# Binding the DUF6933 domain, one mutation at a time

The target is a DUF6933 domain-containing protein from Ferrithrix thermotolerans.

Target sequence: MILCCTLKLRKVLDPSENILSDLEPSPNEWYANLIWIQGRKCLLASHAGTMFSVFAPDIRLSDIRPIGKFLVPLIEAQLDSENLDRQTFGQLDPSCVVVTSTADRSVLGRMTDLALSCEYIVERDGGLKNIDLKDLHYFIQRNITNLADYQQPVKLAAEWGKED

Starting minibinder sequence: NLTEKEIKELVEEIKKEILKKIGKKKEIHVVKEIPSKKLSDDDIEELQKEVGKRLKKIFGYKLKSISIFIEQVKKDGEPKLRIHVRVKLEKQ

Predicted complex (target, then binder):
């Protein structure tokens, strides 16, 4: 699994995970960002080619060390909840994650917008302690952008798995 | 299902709100509530696509990014759609 982390996120990961390489950009990469909502740290991760995403509220930095053991189960749980194959995005090994920098500004821009949607839902539900996390994930997988002619992330993810 | 008239009115209202905020903010967030029976997931997706495509036609190349999500809510027992549109326009 290739995980493109923002600088702020890379600074708080285990140093042994920060492997920089000259990898060709791929839509099968994952992007991750550390965001603050109501003064609490949250993790947002998105699949670059589909924007299929996971949101983890109120994390501790110890929870994301190592990041793969934290993030991969969350991705698999979201695939399960949408009745998608756990291998939709390939075999995800929680102990085998390559961390690199973020290069695609379009993906980062969509994630910044998605973070605003997450923040709205947190506020709507009465704060981080009260969010319906299953409902939040339902909406963010159905948040359309101009990616792939206004298609939902969940629909793009379903098509992605079929190519294998 | 929303009628053609209802979709046209919705998009016109969203357009007006975007135009009112142009030049004041780089990112514009419009929230609209309309009366509607509960829609299927497929009907929601079709409405999102239709709103997105119509706004792209209105703003053309000036539309740098758009995101749309739709909530199905009840307000005082009345079913409604709550439609969120965020846009970034090429302006200056």

All structures and binding effects described here are predicted by computation, and none is measured.

## Helix 2 and the target's Tyr150 loop

Binder Lys49, in helix 2, packs against target Tyr150. What does Lys49Glu do to the starting design, our initial baseline?

Predicted affinity falls sharply, and the mutation is discarded. Glu49 sits close to target Asp149, so repulsion between two negative charges is the likely cause.

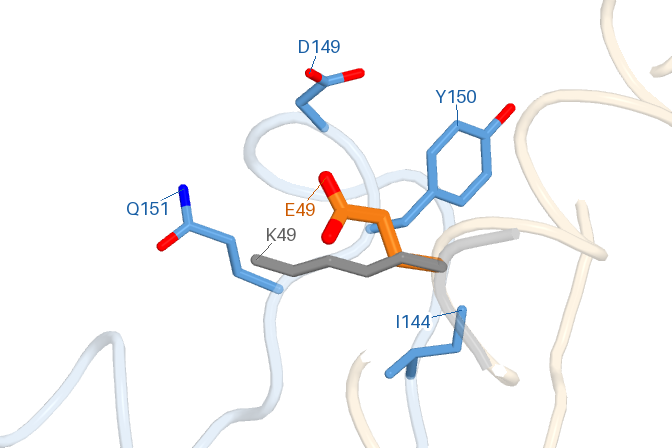
Lys49Glu near target Asp149 and Tyr150, with the old side chain in gray, the new one in orange and target residues in blue. Throughout, dashed lines are the polar contacts of just the one model drawn; the discussion ignores those that don't recur across predictions.

Binder Gly52, in the same helix, only grazes target Tyr150. How does Gly52Glu fare?

It is expected to reduce affinity greatly, so Gly52 stays. The mutant has no reliable modelled pose, which leaves the reason uncertain. There may be too little room here for a large, charged side chain.

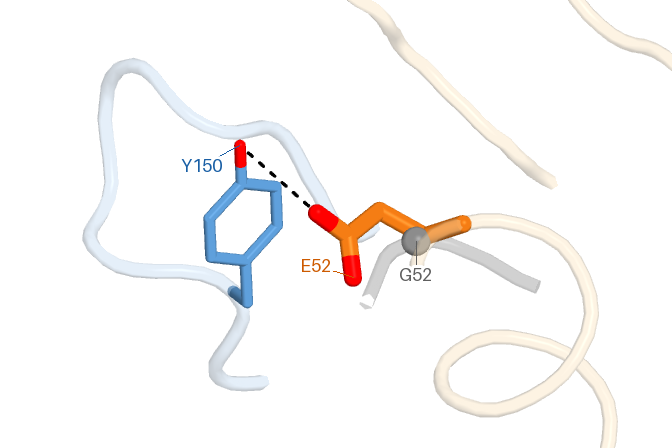
Gly52Glu beside target Tyr150.

## The binder's strands

Binder Ile66, in strand 2, rests on target Asn146 and Tyr150. What follows from Ile66Val?

Predicted affinity rises, and this design becomes the baseline. Val66 still packs on Asn146 and now makes hydrogen bonds involving the backbone with target Thr145 and Asn146. Binder Ser65 gains contact with target Leu147, while binder Lys53 loses a salt bridge to target Asp149. The shorter side chain may let the strand settle closer to the target loop.

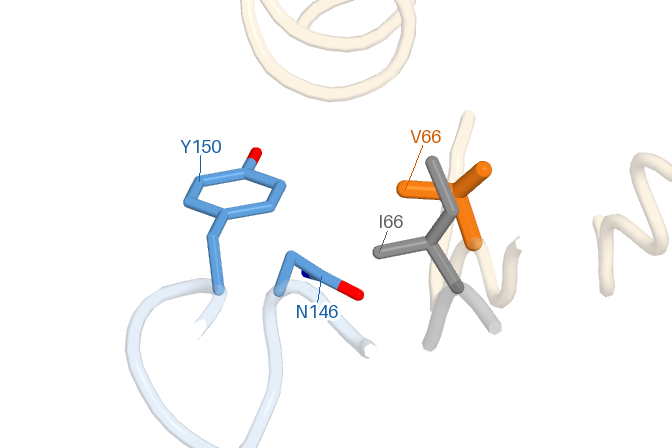
Ile66Val with target Asn146 and Tyr150.

Binder His29, in strand 1, has no consistent contact with the target. What is the effect of His29Leu?

It is expected to enhance affinity and joins Val66 in the baseline. Leu29 packs on target Tyr120, and covering that ring plausibly explains the gain. Binder Glu27, Ser65 and Ser67 also pick up contacts with target Leu116, Asp113 and Asn143, respectively, although hydrogen bonds to target Tyr138, Thr145 and Gln152 disappear.

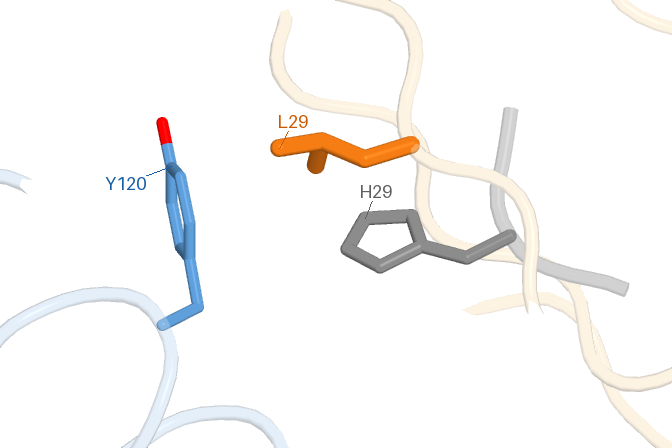
His29Leu next to target Tyr120.

Binder Ile28, next door, also lacks a lasting target contact. Does Ile28Val make a difference?

Predicted affinity is essentially unchanged, and the baseline stands. Val28 does not engage the target either, which probably explains why one methyl group matters so little.

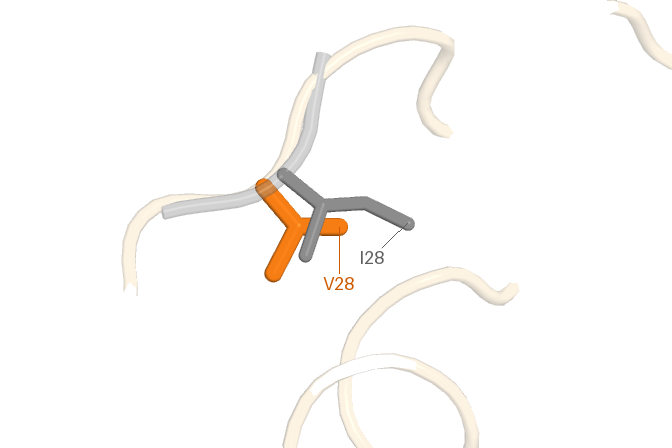
Ile28Val, with no target residue close enough to be drawn.

In the baseline, binder His84 on strand 3 hydrogen-bonds to target Tyr120 and packs against both Tyr120 and Phe139. What happens with His84Leu?

Predicted affinity drops steeply, so His84 is retained. No dependable pose emerges from which to read new contacts. Leucine has neither a flat ring nor a side chain that can hydrogen-bond, and either lack could matter.

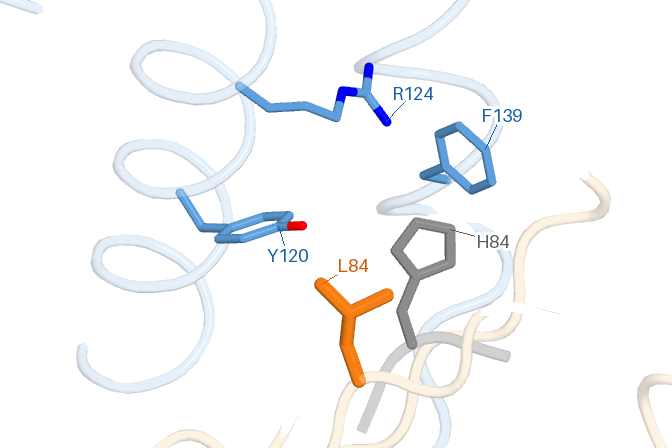
His84Leu among target Tyr120, Arg124 and Phe139.

Binder Ile68, in strand 2, packs on target Ile144 and pairs with it backbone to backbone. How does Ile68Ala compare?

Expected affinity holds about level, and the mutation is not adopted. Ala68 preserves both the backbone hydrogen bond and some packing on Ile144. This suggests that strand pairing matters more here than side-chain bulk.

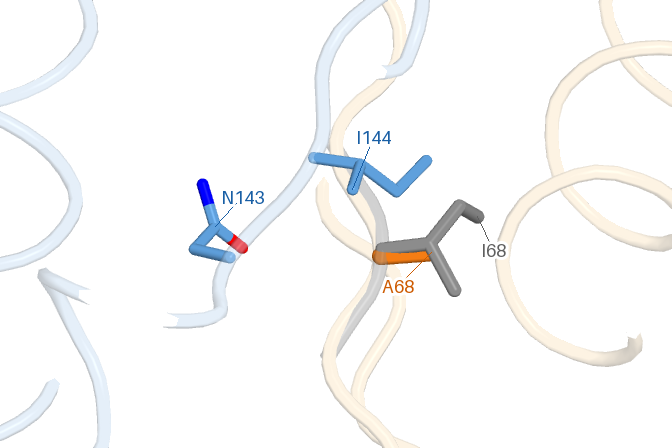
Ile68Ala alongside target Asn143 and Ile144.

Binder His84 lies against target Tyr120 and Phe139, with a hydrogen bond to the former. What does His84Ser bring?

It is expected to reduce affinity severely and is set aside. Ser84 hardly reaches Tyr120, and binder Phe69 loses its packing on target Tyr138 and Arg142. Since both leucine and serine fare badly, the site seems to need histidine's combination of ring packing and hydrogen bonding.

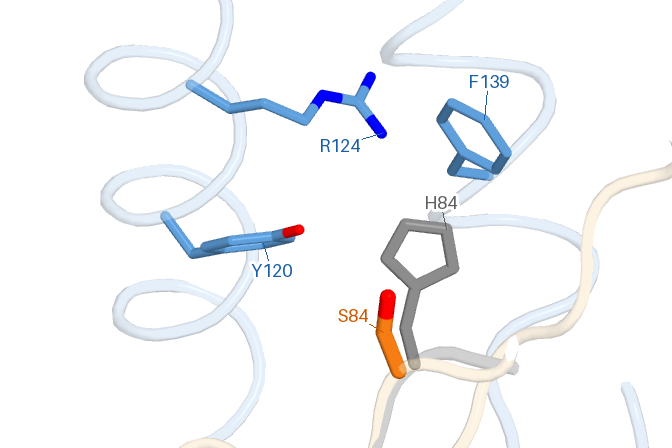
His84Ser with target Tyr120, Arg124 and Phe139.

## Around the target's Phe139 and Asp113

Binder Phe69, in strand 2, nestles among target Tyr138, Phe139, Arg142 and Asn143 in the baseline. What comes of Phe69Trp?

Predicted affinity falls, and Phe69 remains. Trp69 keeps Phe139 and Asn143 but trades Tyr138 and Arg142 for target Ile121 and Arg124, while binder His84 loses contact with Phe139. The larger ring apparently sits differently and disturbs its neighbor.

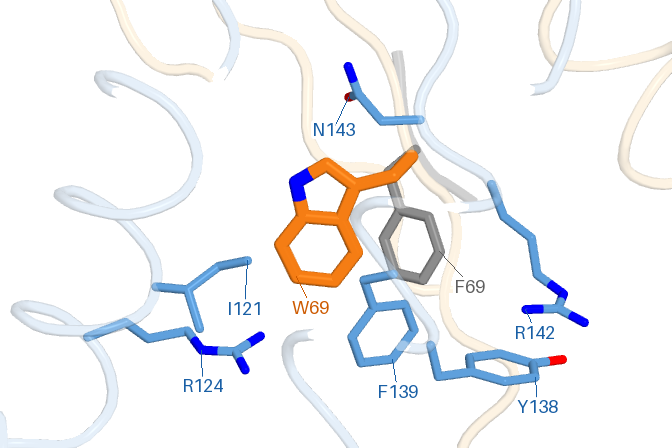
Phe69Trp surrounded by target Ile121, Arg124, Tyr138, Phe139, Arg142 and Asn143.

How does Phe69His affect the same site, where the binder's phenyl ring meets target Tyr138, Phe139, Arg142 and Asn143?

The predicted loss of affinity is large, and the baseline is kept. His69 packs only on Phe139, and binder Ser65, Ser67 and His84 all lose hydrogen bonds to the target. A smaller, more polar ring probably fills the site poorly, making phenylalanine the best fit of the three.

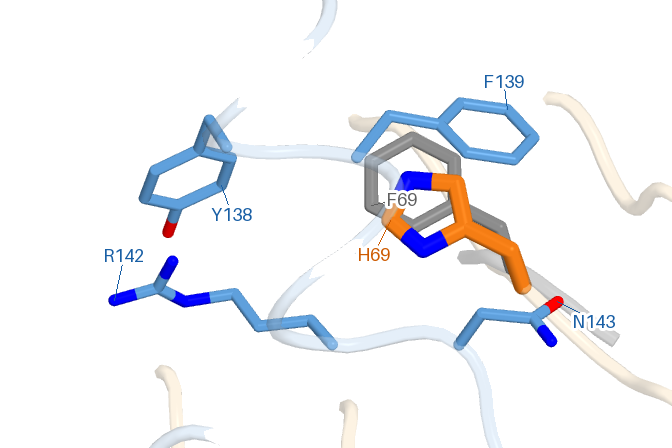
Phe69His with target Tyr138, Phe139, Arg142 and Asn143.

Binder Arg86, in strand 3, forms a salt bridge with target Asp113, hydrogen-bonds to its backbone and to Ser117, and packs on Leu116. What results from Arg86Glu?

Predicted affinity falls a long way, so Arg86 stays. Glu86 maintains the Leu116 and Ser117 contacts but places a negative charge beside Asp113. Exchanging attraction for repulsion likely accounts for much of the loss.

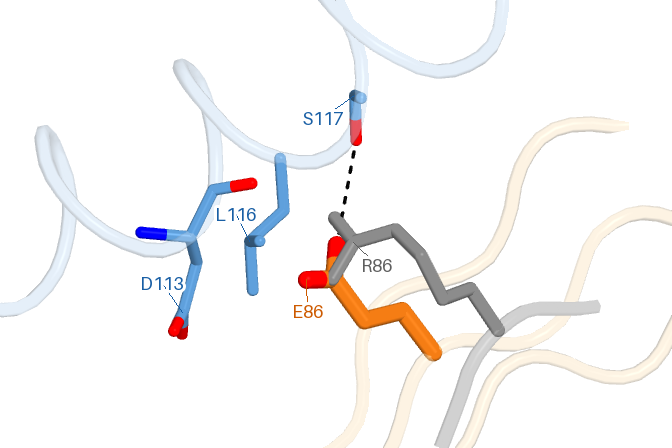
Arg86Glu facing target Asp113, Leu116 and Ser117.

## Across helix 2 and strands 1 and 2

Binder Glu45, in helix 2, packs on target Gln152 and forms a salt bridge with target Lys155. Where does Glu45Asn leave the design?

Predicted affinity scarcely moves, and the mutation is not carried forward. Asn45 keeps the Gln152 packing without the salt bridge, and binder Gln48 gains a hydrogen bond to Gln152. The bridge may be dispensable, perhaps because binder Asp42 also pairs with Lys155.

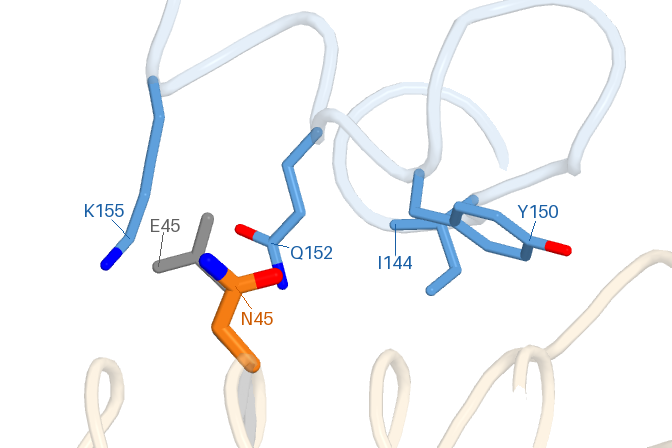
Glu45Asn near target Gln152 and Lys155.

Binder Leu29 lies on target Tyr120. What does Leu29Arg change?

It is expected to leave affinity about the same, and Leu29 is kept. Arg29 also packs on Tyr120, presumably using its long hydrocarbon stem. An added hydrogen bond to the backbone of target Leu116 brings no evident benefit.

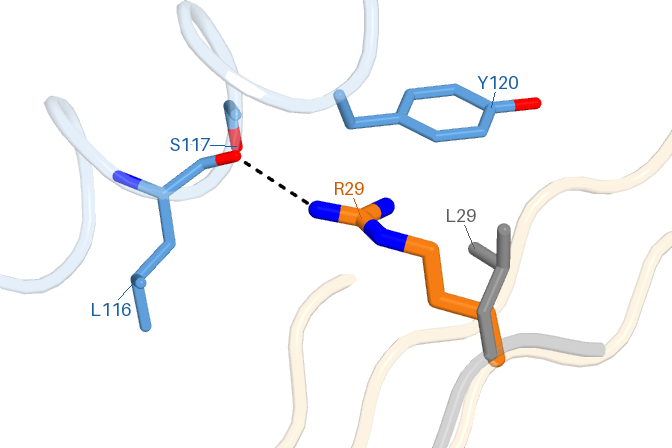
Leu29Arg with target Leu116, Ser117 and Tyr120.

Binder Ser65, in strand 2, hydrogen-bonds to target Asp113 and touches target Leu147. How does Ser65Lys perform?

It is expected to reduce affinity and is dropped. Lys65 forms a salt bridge with Asp113 and still touches Leu147. However, binder Glu27 leaves target Leu116 and lies near the like-charged Asp113, and binder Lys53 loses target Tyr150. These shifts may cost more than the bridge provides.

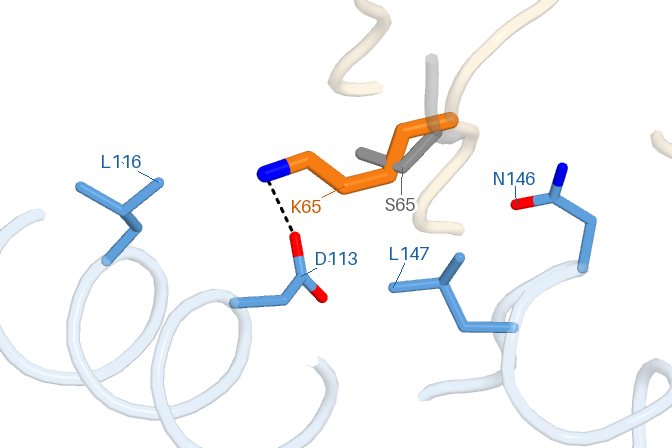
Ser65Lys between target Asp113 and Leu147.

Binder Ser67, on the same strand, hydrogen-bonds to target Asn143. What is the outcome of Ser67His?

Predicted affinity declines sharply, so Ser67 is retained. His67 instead hydrogen-bonds to target Asp113 and packs on Asp113 and Thr145. Binder Ser65 loses its own bond to Asp113, and binder Glu27 and Phe69 each lose a packing contact. The ring seems too bulky for this spot.

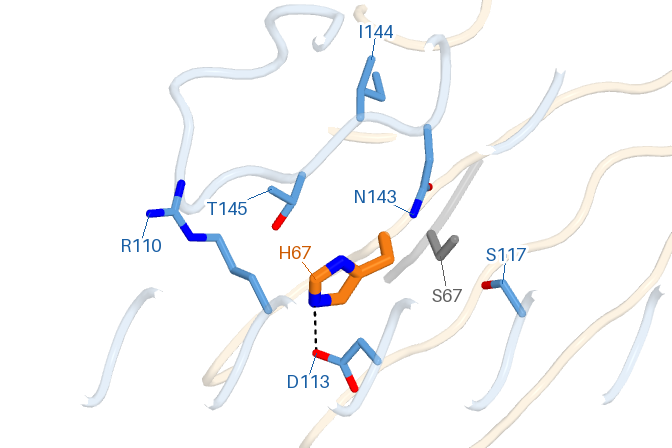
Ser67His near target Asp113, Asn143 and Thr145.

Binder Lys53, in helix 2, leans on target Tyr150. What does Lys53Met do?

Expected affinity is much as before, and the baseline does not change. Met53 packs on Tyr150 too, suggesting that this contact relies on a long side chain more than on charge.

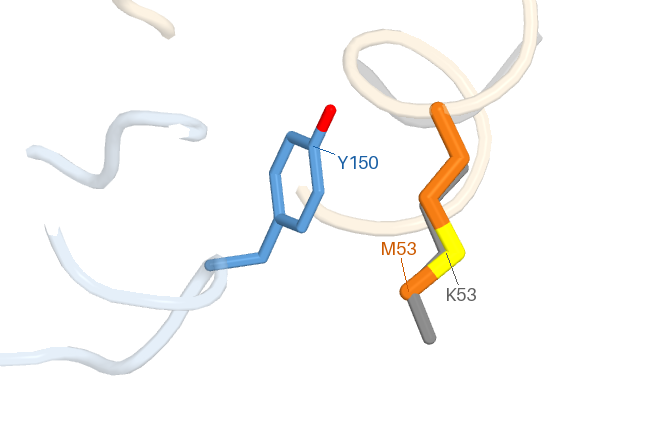
Lys53Met against target Tyr150.

Binder Leu29 contacts target Tyr120. How does Leu29Tyr turn out?

Predicted affinity stays roughly even, and Leu29 remains. Tyr29 packs on Tyr120 as leucine and arginine do, so the contact appears to matter more than which of the three supplies it. The contacts do not explain why the original histidine fails to make it.

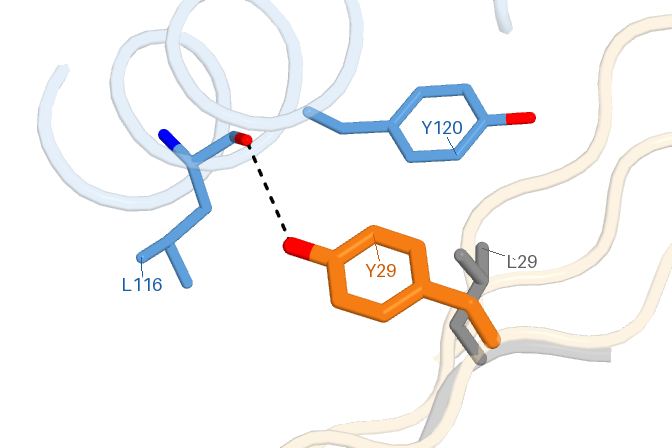
Leu29Tyr beside target Leu116 and Tyr120.

## What the target asks of a binder

The best design overall carries His29Leu/Ile66Val. Its modelled interface is confident, and its predicted affinity is far above that of the starting design.

Final sequence: NLTEKEIKELVEEIKKEILKKIGKKKEILVVKEIPSKKLSDDDIEELQKEVGKRLKKIFGYKLKSVSIFIEQVKKDGEPKLRIHVRVKLEKQ

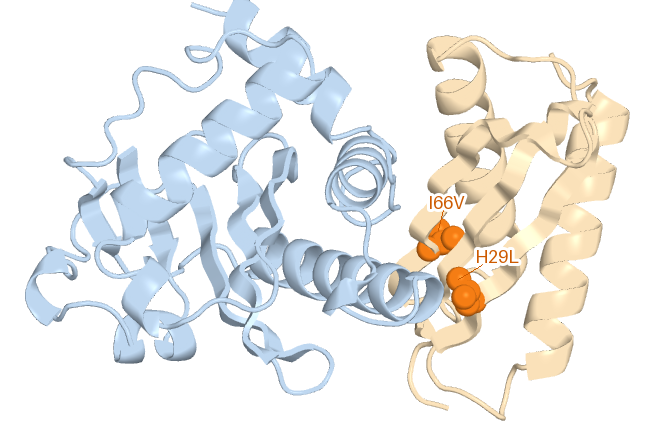
The final complex, with the target in pale blue, the binder in pale orange and the side chains that differ from the start as orange spheres.

The predictions favor a binder strand that pairs through its backbone with target Ile144 and Asn146. Compact side chains suit it: valine at binder position 66 and serine at 65 and 67, while 68 accepts isoleucine or alanine.

On the target's aromatic patch, they favor binder Phe69 against Tyr138 and Phe139, and binder His84 for both packing and hydrogen bonding at Tyr120. Binder position 29 should also pack on Tyr120, whether through leucine, arginine or tyrosine. Binder Arg86 supplies the positive partner for target Asp113. In helix 2, binder Lys49 and Gly52 are best kept beside target Tyr150, whereas the charges at 45 and 53 each appear optional.

The predictions argue against acidic side chains at binder positions 49 and 86, near target Asp149 and Asp113, and against glutamate at 52. They also disfavor extra bulk at 65 and 67, a larger or more polar ring at 69, and leucine or serine in place of His84.